Side-chain swaps in a nanobody against a Halococcus Hth protein

The target was an Hth domain-containing protein from Halococcus thailandensis.

Target sequence: MDDHRKDPRRKYSLTDFIQAVKVEGGEATTPEIRDEVGCGHETARRRMKELEDDGIAEGRKIGSTLVWTLV

Starting nanobody, numbered sequentially rather than by an antibody scheme: QVQLVESGGGLVQAGASLRLSCAASGSFDGIFILAVGWYRQAPGKQRELVAAIFSFGGEINYADSVKGRFTISRDRAKNMVYLQMNSLKPEDTAVYYCNFRLLSGDYIYNSWGQGTQVTVSS

The predicted pose of the binder on its target:
């Protein structure tokens, strides 16, 4: 069907999520990224996972919290 | 849209130093620089990494053959990338290319300069 880049419901790009982490000081939780971007929680998690898969970001669990950093 | 121009190459004797510069110009609107680096290609060989800086974490990687002799640096305000090459050897002879790994929207791509020739004679 449609890939994510052509999905008409797709309002955000990978660059928006990088900017969100930068605004949070280079390190941010999924909820912090969600709130900065203005998206849903699963959207934030999925997009940060895409960045991690591309070698741009790294996610780490600190206790029960997932924290994202930019590489 | 992002253009890279290398300079500073030349012909030198073994043991000499050279400093390469890479000037990045054009529009960076909506573009993140993910990594910057220098690659080199000798005649008949594949292009190989020399040194790279990851933009956000700041990790610096060097090829084993240049560690301790070459230093990569970056001036973010001027969009300049430098390669200080000390104790040059004939095996360092190559065309040196500047590289920026870029992200625009969902699109990851590389921008390359035209290259600058470095020739080291014995």
């Amino acid at each position: 069907m449609d890939d994510h880049r052509k999905d008409p419901r797709r309002k955000y790009s990978l660059t928006d999520f990088i900017q969100a982490v930068k605004v949070e000081g280079g390190e941010a939780t999924t909820p912090e990224i969600r709130d900065e971007v203005g998206c849903g929680h699963e959207t934030a998690r999925r997009r940060m996972k895409e960045l991690e898969d591309d070698g741009i970001a790294e996610g780490r669990k600190i206790g029960s919290t997932l924290v994202w950093t930019l590489v | 849209q992002v253009q890279l121009v290398e300079s500073g190459g030349g012909l030198v004797q073994a043991g000499a130093s050279l400093r390469l510069s890479c000037a990045a110009s054009g529009s960076f609107d909506g573009i993140f620089i993910l990594a910057v680096g220098w690659y080199r290609q000798a005649p008949g060989k594949q292009r190989e990494l020399v040194a790279a800086i990851f933009s956000f974490g700041g990790e610096i990687n060097y090829a084993d053959s240049v560690k301790g002799r070459f230093t990569i640096s970056r001036d973010r305000a001027k969009n300049m990338v430098y390669l200080q090459m000390n104790s040059l050897k004939p095996e360092d002879t190559a065309v040196y290319y500047c590289n920026f790994r870029l992200l625009s929207g969902d699109y990851i791509y590389n921008s390359w300069g035209q290259g600058t020739q470095v020739t080291v004679s014995s």

All structures and binding outcomes described here were computed, and none was measured.

The first variant changed R to I at position 101 and D to Y at position 106, both in the binder's CDR3 loop. R101 had hydrogen-bonded to the backbone of target D54. D106 had rested against target S13, hydrogen-bonded to the backbone of L14 and formed a salt bridge with R47. This variant was predicted to be a weaker binder than the starting design, which remained the parent sequence. It could not be placed reliably on the target. Losing the polar links was a plausible cause, though neither swap could be blamed alone.

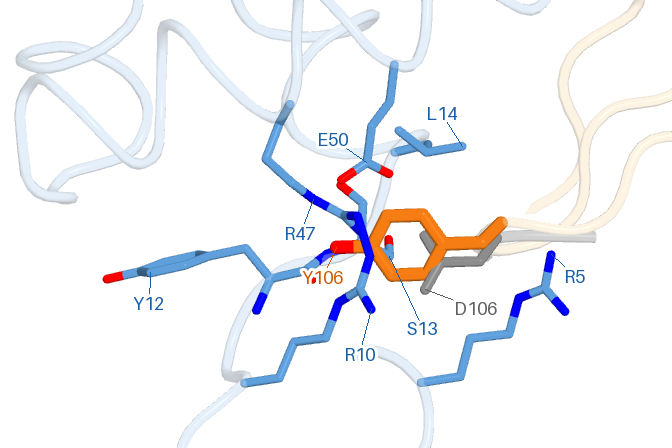
D to Y at position 106, overlaid on the parent's pose near target S13, L14 and R47, with the old side chain gray, the new one orange and target residues blue. Here and below, any dashes link polar atoms that lie close in one sampled model; the description keeps to bonds found in a majority of the models.

Next came F to V at position 56, in CDR2. F56 had packed against target I18, L70 and V71, with a backbone-to-backbone hydrogen bond to V71. The swap made predicted binding weaker and was dropped. No dependable binding arrangement emerged. Valine is also hydrophobic, but it was probably too short to span these nonpolar residues as the ring had.

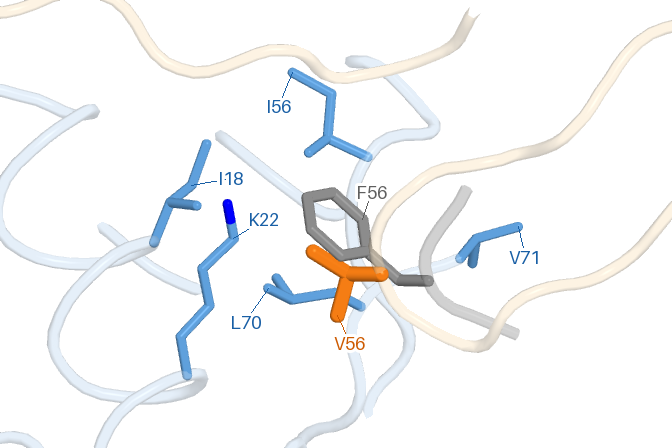
F to V at position 56, with target I18, K22, I56, L70 and V71.

In CDR1, L to M at position 34 replaced a leucine that lay against target I56. Applied to the parent sequence, it disfavored binding in the prediction and was not kept. The binder's placement was uncertain. Branched leucine may have fitted this nonpolar spot better than the more flexible methionine.

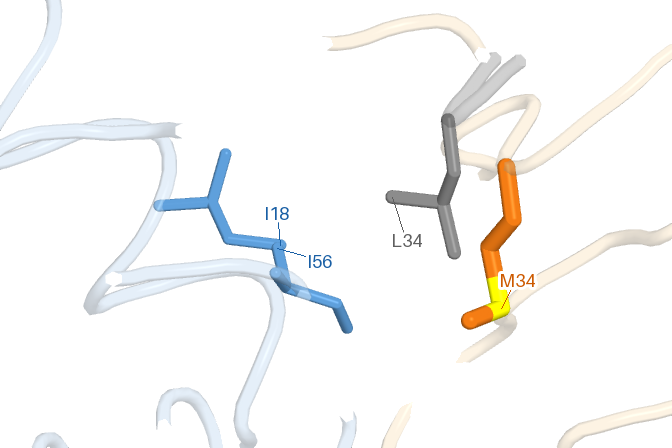
L to M at position 34, beside target I18 and I56.

The swap of I to Y at position 108 altered a CDR3 residue that touched target D54 and I56. The variant was set against the parent sequence, and its computed binding was superior. Tyrosine kept both contacts, reached target L14 and hydrogen-bonded to D54, suggesting that a ring tipped with a hydroxyl suited this partly nonpolar, partly acidic surface. Elsewhere, binder F56 gained contact with target I56, while binder F54 left target V71 and binder R101 lost its hydrogen bond. This variant became the parent sequence.

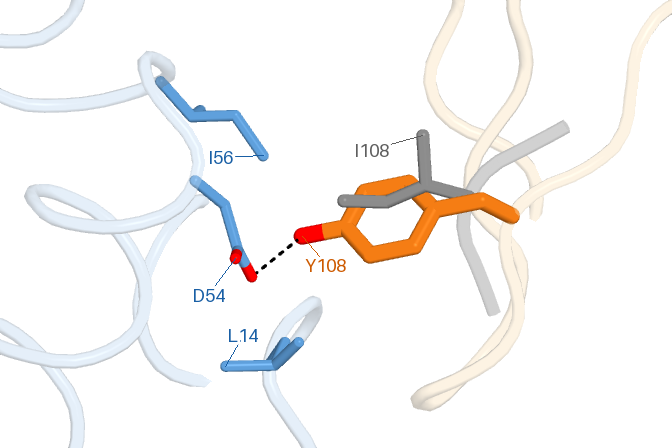
I to Y at position 108, with target L14, D54 and I56.

R to K at position 101 followed, at a point when the arginine only grazed target D54. All told, the variant was predicted to bind far more weakly, and R101 stayed. No reliable complex was obtained. Retaining the positive charge was apparently not enough, but the arginine's faint contact did not explain so large a loss.

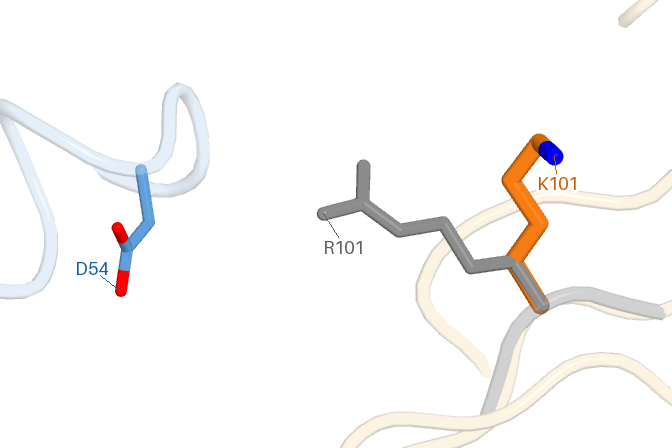
R to K at position 101, overlaid on the parent's pose near target D54.

S to I at position 104 changed a CDR3 serine that only brushed target T15. This variant was modelled as a weaker binder than the parent sequence and was set aside. Isoleucine made the same marginal contact, so the contacts offered no reason for the decline.

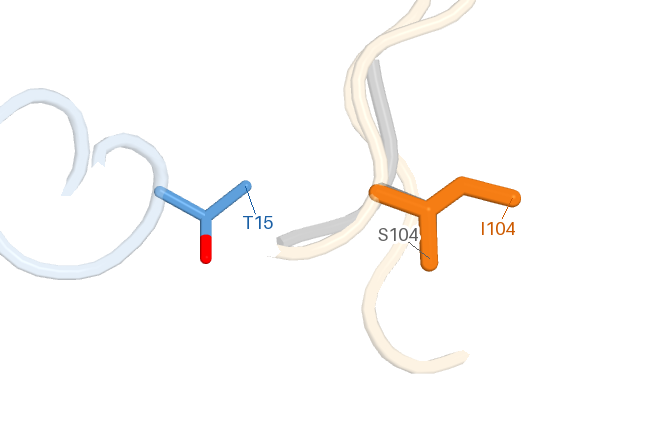
S to I at position 104, near target T15.

The next variant combined D to V at position 106 with Y to R at position 108. D106 had engaged target S13, L14 and R47, while Y108 had covered target L14, D54 and I56. The pair made predicted binding far weaker, and neither swap was kept. The binder found no convincing position. Valine could not supply aspartate's salt bridge or side-chain hydrogen bond, and arginine may have suited the nonpolar neighbors poorly despite the acidic D54 nearby. Either change could have dominated.

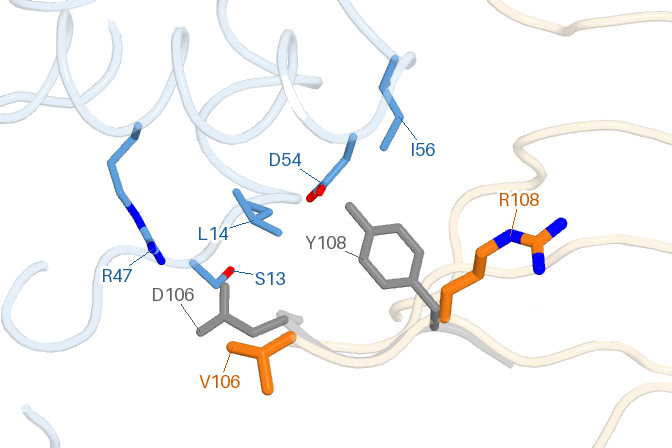
Y to R at position 108 and D to V at position 106, overlaid on the parent's pose with target S13, L14, R47, D54 and I56.

F to W at position 32 was then paired with Y to M at position 108. F32, in CDR1, had lain along target helix residues T15, I18, Q19 and K22, and Y108 had contacted target L14, D54 and I56. Applied to the parent sequence, these swaps were computed to disfavor binding and were discarded. Tryptophan reached no new partners. Methionine kept D54 and I56 but lost L14 and the hydrogen bond to D54. Binder F54 regained target V71, and binder F56 lost target I56. The losses at position 108 may have mattered, but so may the extra bulk at position 32.

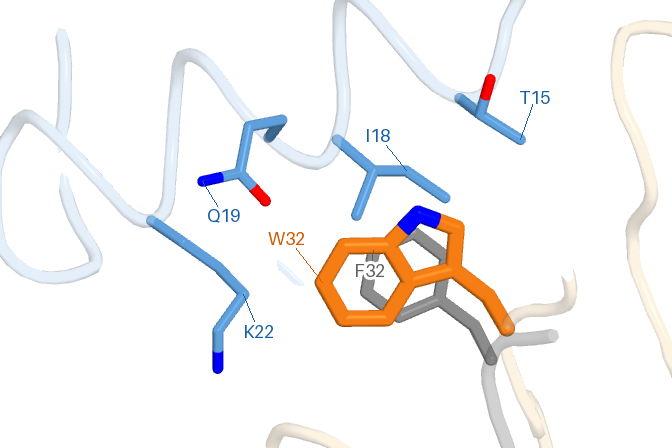
F to W at position 32, with target T15, I18, Q19 and K22.

Another variant joined F to V at position 56 with L to S at position 103. F56 had been touching target I18, I56, L70 and V71, and L103, in CDR3, had rested on target T15. Set against the parent sequence, its predicted binding was far inferior, so the parent stood. There was no trustworthy structure to inspect. Both swaps removed nonpolar surface, which probably left less to bury against the target.

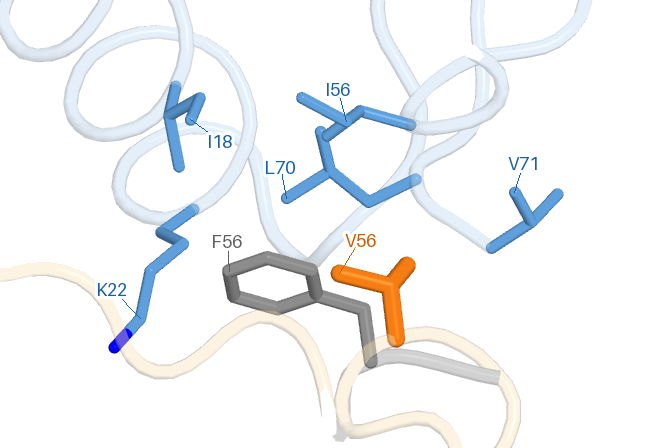
F to V at position 56, overlaid on the parent's pose with target I18, I56, L70 and V71.

G to N at position 57 added a side chain in CDR2, where glycine had scarcely reached target L70 and V71. All told, this variant was expected to bind more strongly, and it became the parent sequence. Asparagine packed against V71, and binder F54 also returned to that residue. The gain likely came from fuller packing around the end of the target chain.

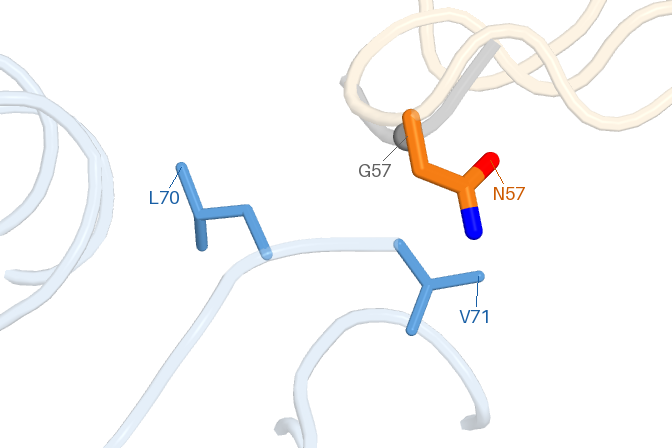
G to N at position 57, beside target L70 and V71.

F to I at position 32 came together with N to S at position 57. F32 had contacted target T15, I18, Q19 and K22, and N57 had sat against target V71. The variant was a stronger predicted binder than the parent sequence, and both swaps were carried forward. Isoleucine touched only T15 and I18, serine kept V71, and binder F56 now reached target K22. A smaller residue at position 32 may have made room for F56, although the contributions of the two swaps were not separated.

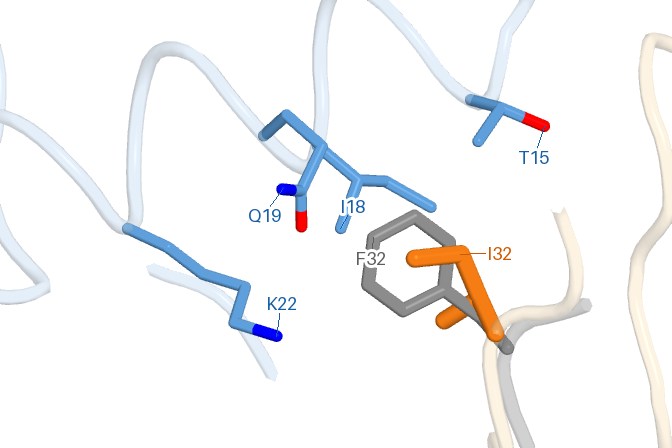
F to I at position 32, with target T15, I18, Q19 and K22.

Within CDR3, L to S at position 103 was combined with G to N at position 105. In this parent, L103 packed against target L14, and G105 shared a backbone-to-backbone hydrogen bond with target T15. The swaps made computed binding far weaker and were dropped. The modelling gave no reliable placement. Serine may have given up useful hydrophobic contact, or asparagine may have disturbed a loop shape that depended on glycine.

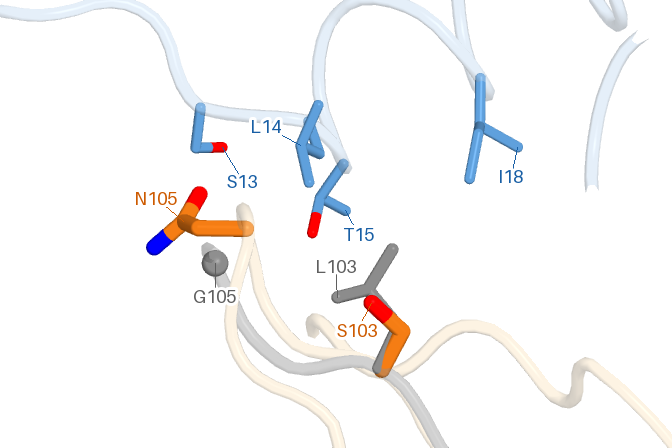
L to S at position 103 and G to N at position 105, overlaid on the parent's pose with target S13, L14, T15 and I18.

F to V at position 56 was next tried with D to V at position 106. F56 had contacted target I18, K22, L70 and V71, while D106 had held its links to target S13, L14 and R47. Applied to the parent sequence, the pair strongly disfavored predicted binding and was not retained. How this variant would sit was unclear. It presumably weakened both the aromatic packing in CDR2 and the charge pairing in CDR3.

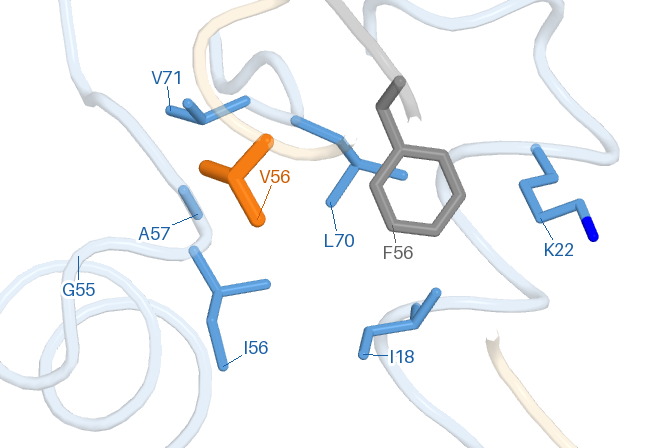
F to V at position 56, overlaid on the parent's pose with target I18, K22, L70 and V71.

Y to I at position 108 restored the starting residue where tyrosine had packed against target L14, D54 and I56 and hydrogen-bonded to D54. Set against the parent sequence, the variant was about the same in predicted binding, and Y108 stayed. Isoleucine touched only D54 and I56, and binder F56 lost target K22, but binder R101 recovered its hydrogen bond to the backbone of target D54. That bond may have offered some compensation. It had also been present when isoleucine fared worse than tyrosine, however, so tyrosine's advantage seemed to depend on the rest of the binder.

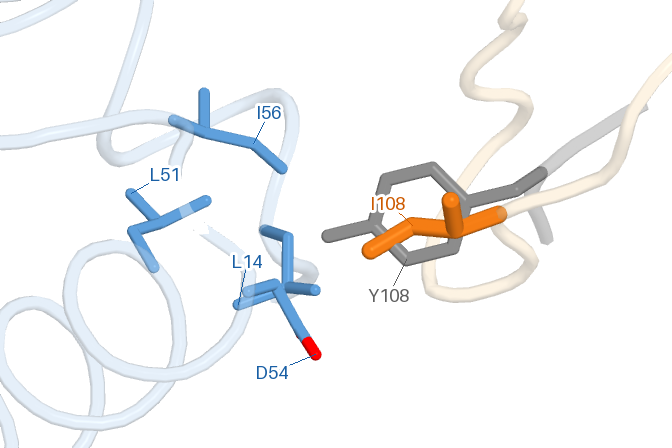
Y to I at position 108, with target L14, L51, D54 and I56.

F to W at position 56 was accompanied by G to Y at position 105. F56 had lain against target I18, K22, L70 and V71, and G105 had bonded to the backbone of target T15. All told, the variant bound far more weakly in the prediction, leaving the parent sequence unchanged. Tryptophan lost I18 but kept the other contacts, including the backbone bond to V71. Tyrosine touched target K6 and S13 and lacked the bond to T15, while binder D106 gained a salt bridge with target R10. The new contacts apparently did not make up for those lost, though the cost could not be assigned to one swap.

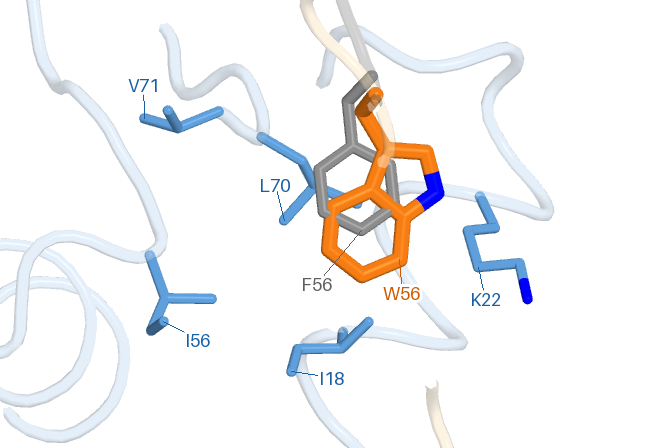
F to W at position 56, with target I18, K22, I56, L70 and V71.

F to V at position 56 was also made alone in this parent sequence, removing the ring that met target I18, K22, L70 and V71. The variant was predicted to be a far weaker binder, and F56 was retained. Again no credible placement emerged. With no second swap involved, the result supported the inference that this patch needed more reach than valine offered.

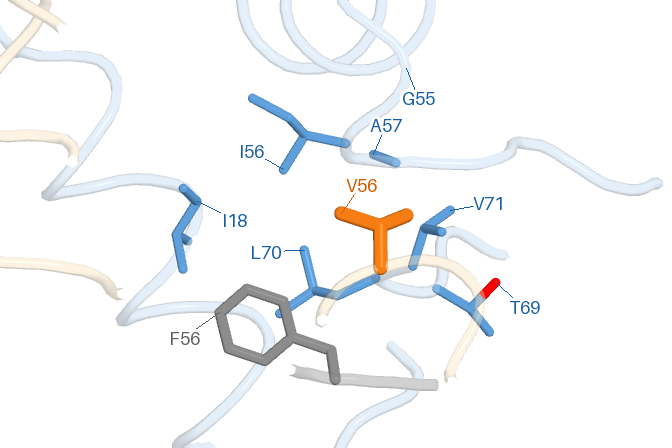
F to V at position 56, overlaid on the parent's pose near target I18, I56, L70 and V71.

S to A at position 57 was paired with Y to D at position 108. S57 had touched target V71, and Y108 had covered target L14, D54 and I56. The swaps made modelled binding far weaker, and neither was adopted. The complex was too uncertain to show new contacts. An aspartate near target D54 could have been repelled and would have offered little nonpolar surface, but loss of the serine hydroxyl might also have contributed.

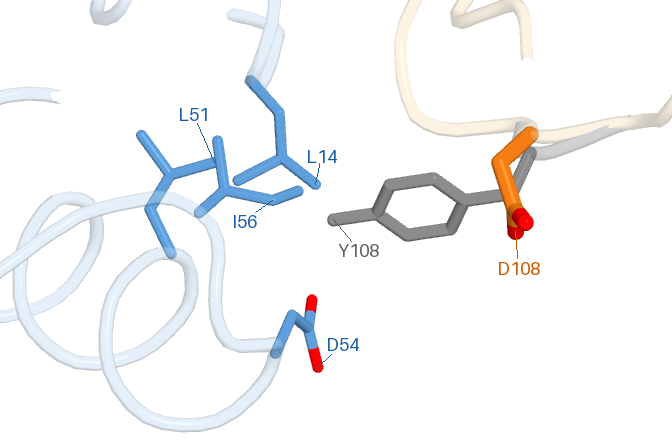
Y to D at position 108, overlaid on the parent's pose with target L14, L51, D54 and I56.

The best design overall carried F to I at position 32, G to S at position 57 and I to Y at position 108. It was predicted to bind far better than the start, with moderate confidence in its modelled interface.

Its sequence was: QVQLVESGGGLVQAGASLRLSCAASGSFDGIIILAVGWYRQAPGKQRELVAAIFSFSGEINYADSVKGRFTISRDRAKNMVYLQMNSLKPEDTAVYYCNFRLLSGDYYYNSWGQGTQVTVSS

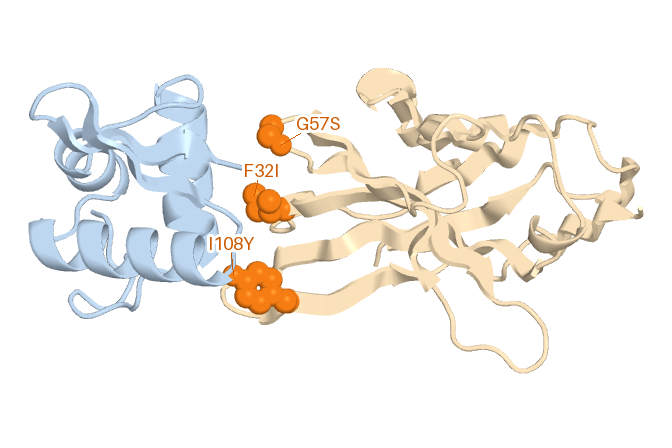
The whole final complex, with the target pale blue, the binder pale orange and the side chains that differ from the start as orange spheres.

Taken together, the predictions favored a binder that covered the target's nonpolar L14, I18, I56, L70 and V71 and made polar links alongside them. The clearest preference was for phenylalanine at binder position 56, where valine repeatedly fared worse. Leucine was preferred to methionine at position 34, against target I56. Near target V71, binder F54 added packing and asparagine at position 57 improved on glycine, while serine there combined with isoleucine at position 32 did better still.

In CDR3, the predictions favored keeping leucine at 103 for packing, glycine at 105 for the backbone bond to target T15, and aspartate at 106 for target R47 and the L14 backbone, although these positions were changed only in double swaps. Position 108 suited tyrosine, with isoleucine about as good in the final background. Binder R101 and S104 were worth keeping despite their slight contacts, since lysine and isoleucine, respectively, lowered predicted binding. The paired swaps also argued, less directly, against a charged residue at 108 and against tryptophan at 32 or 56.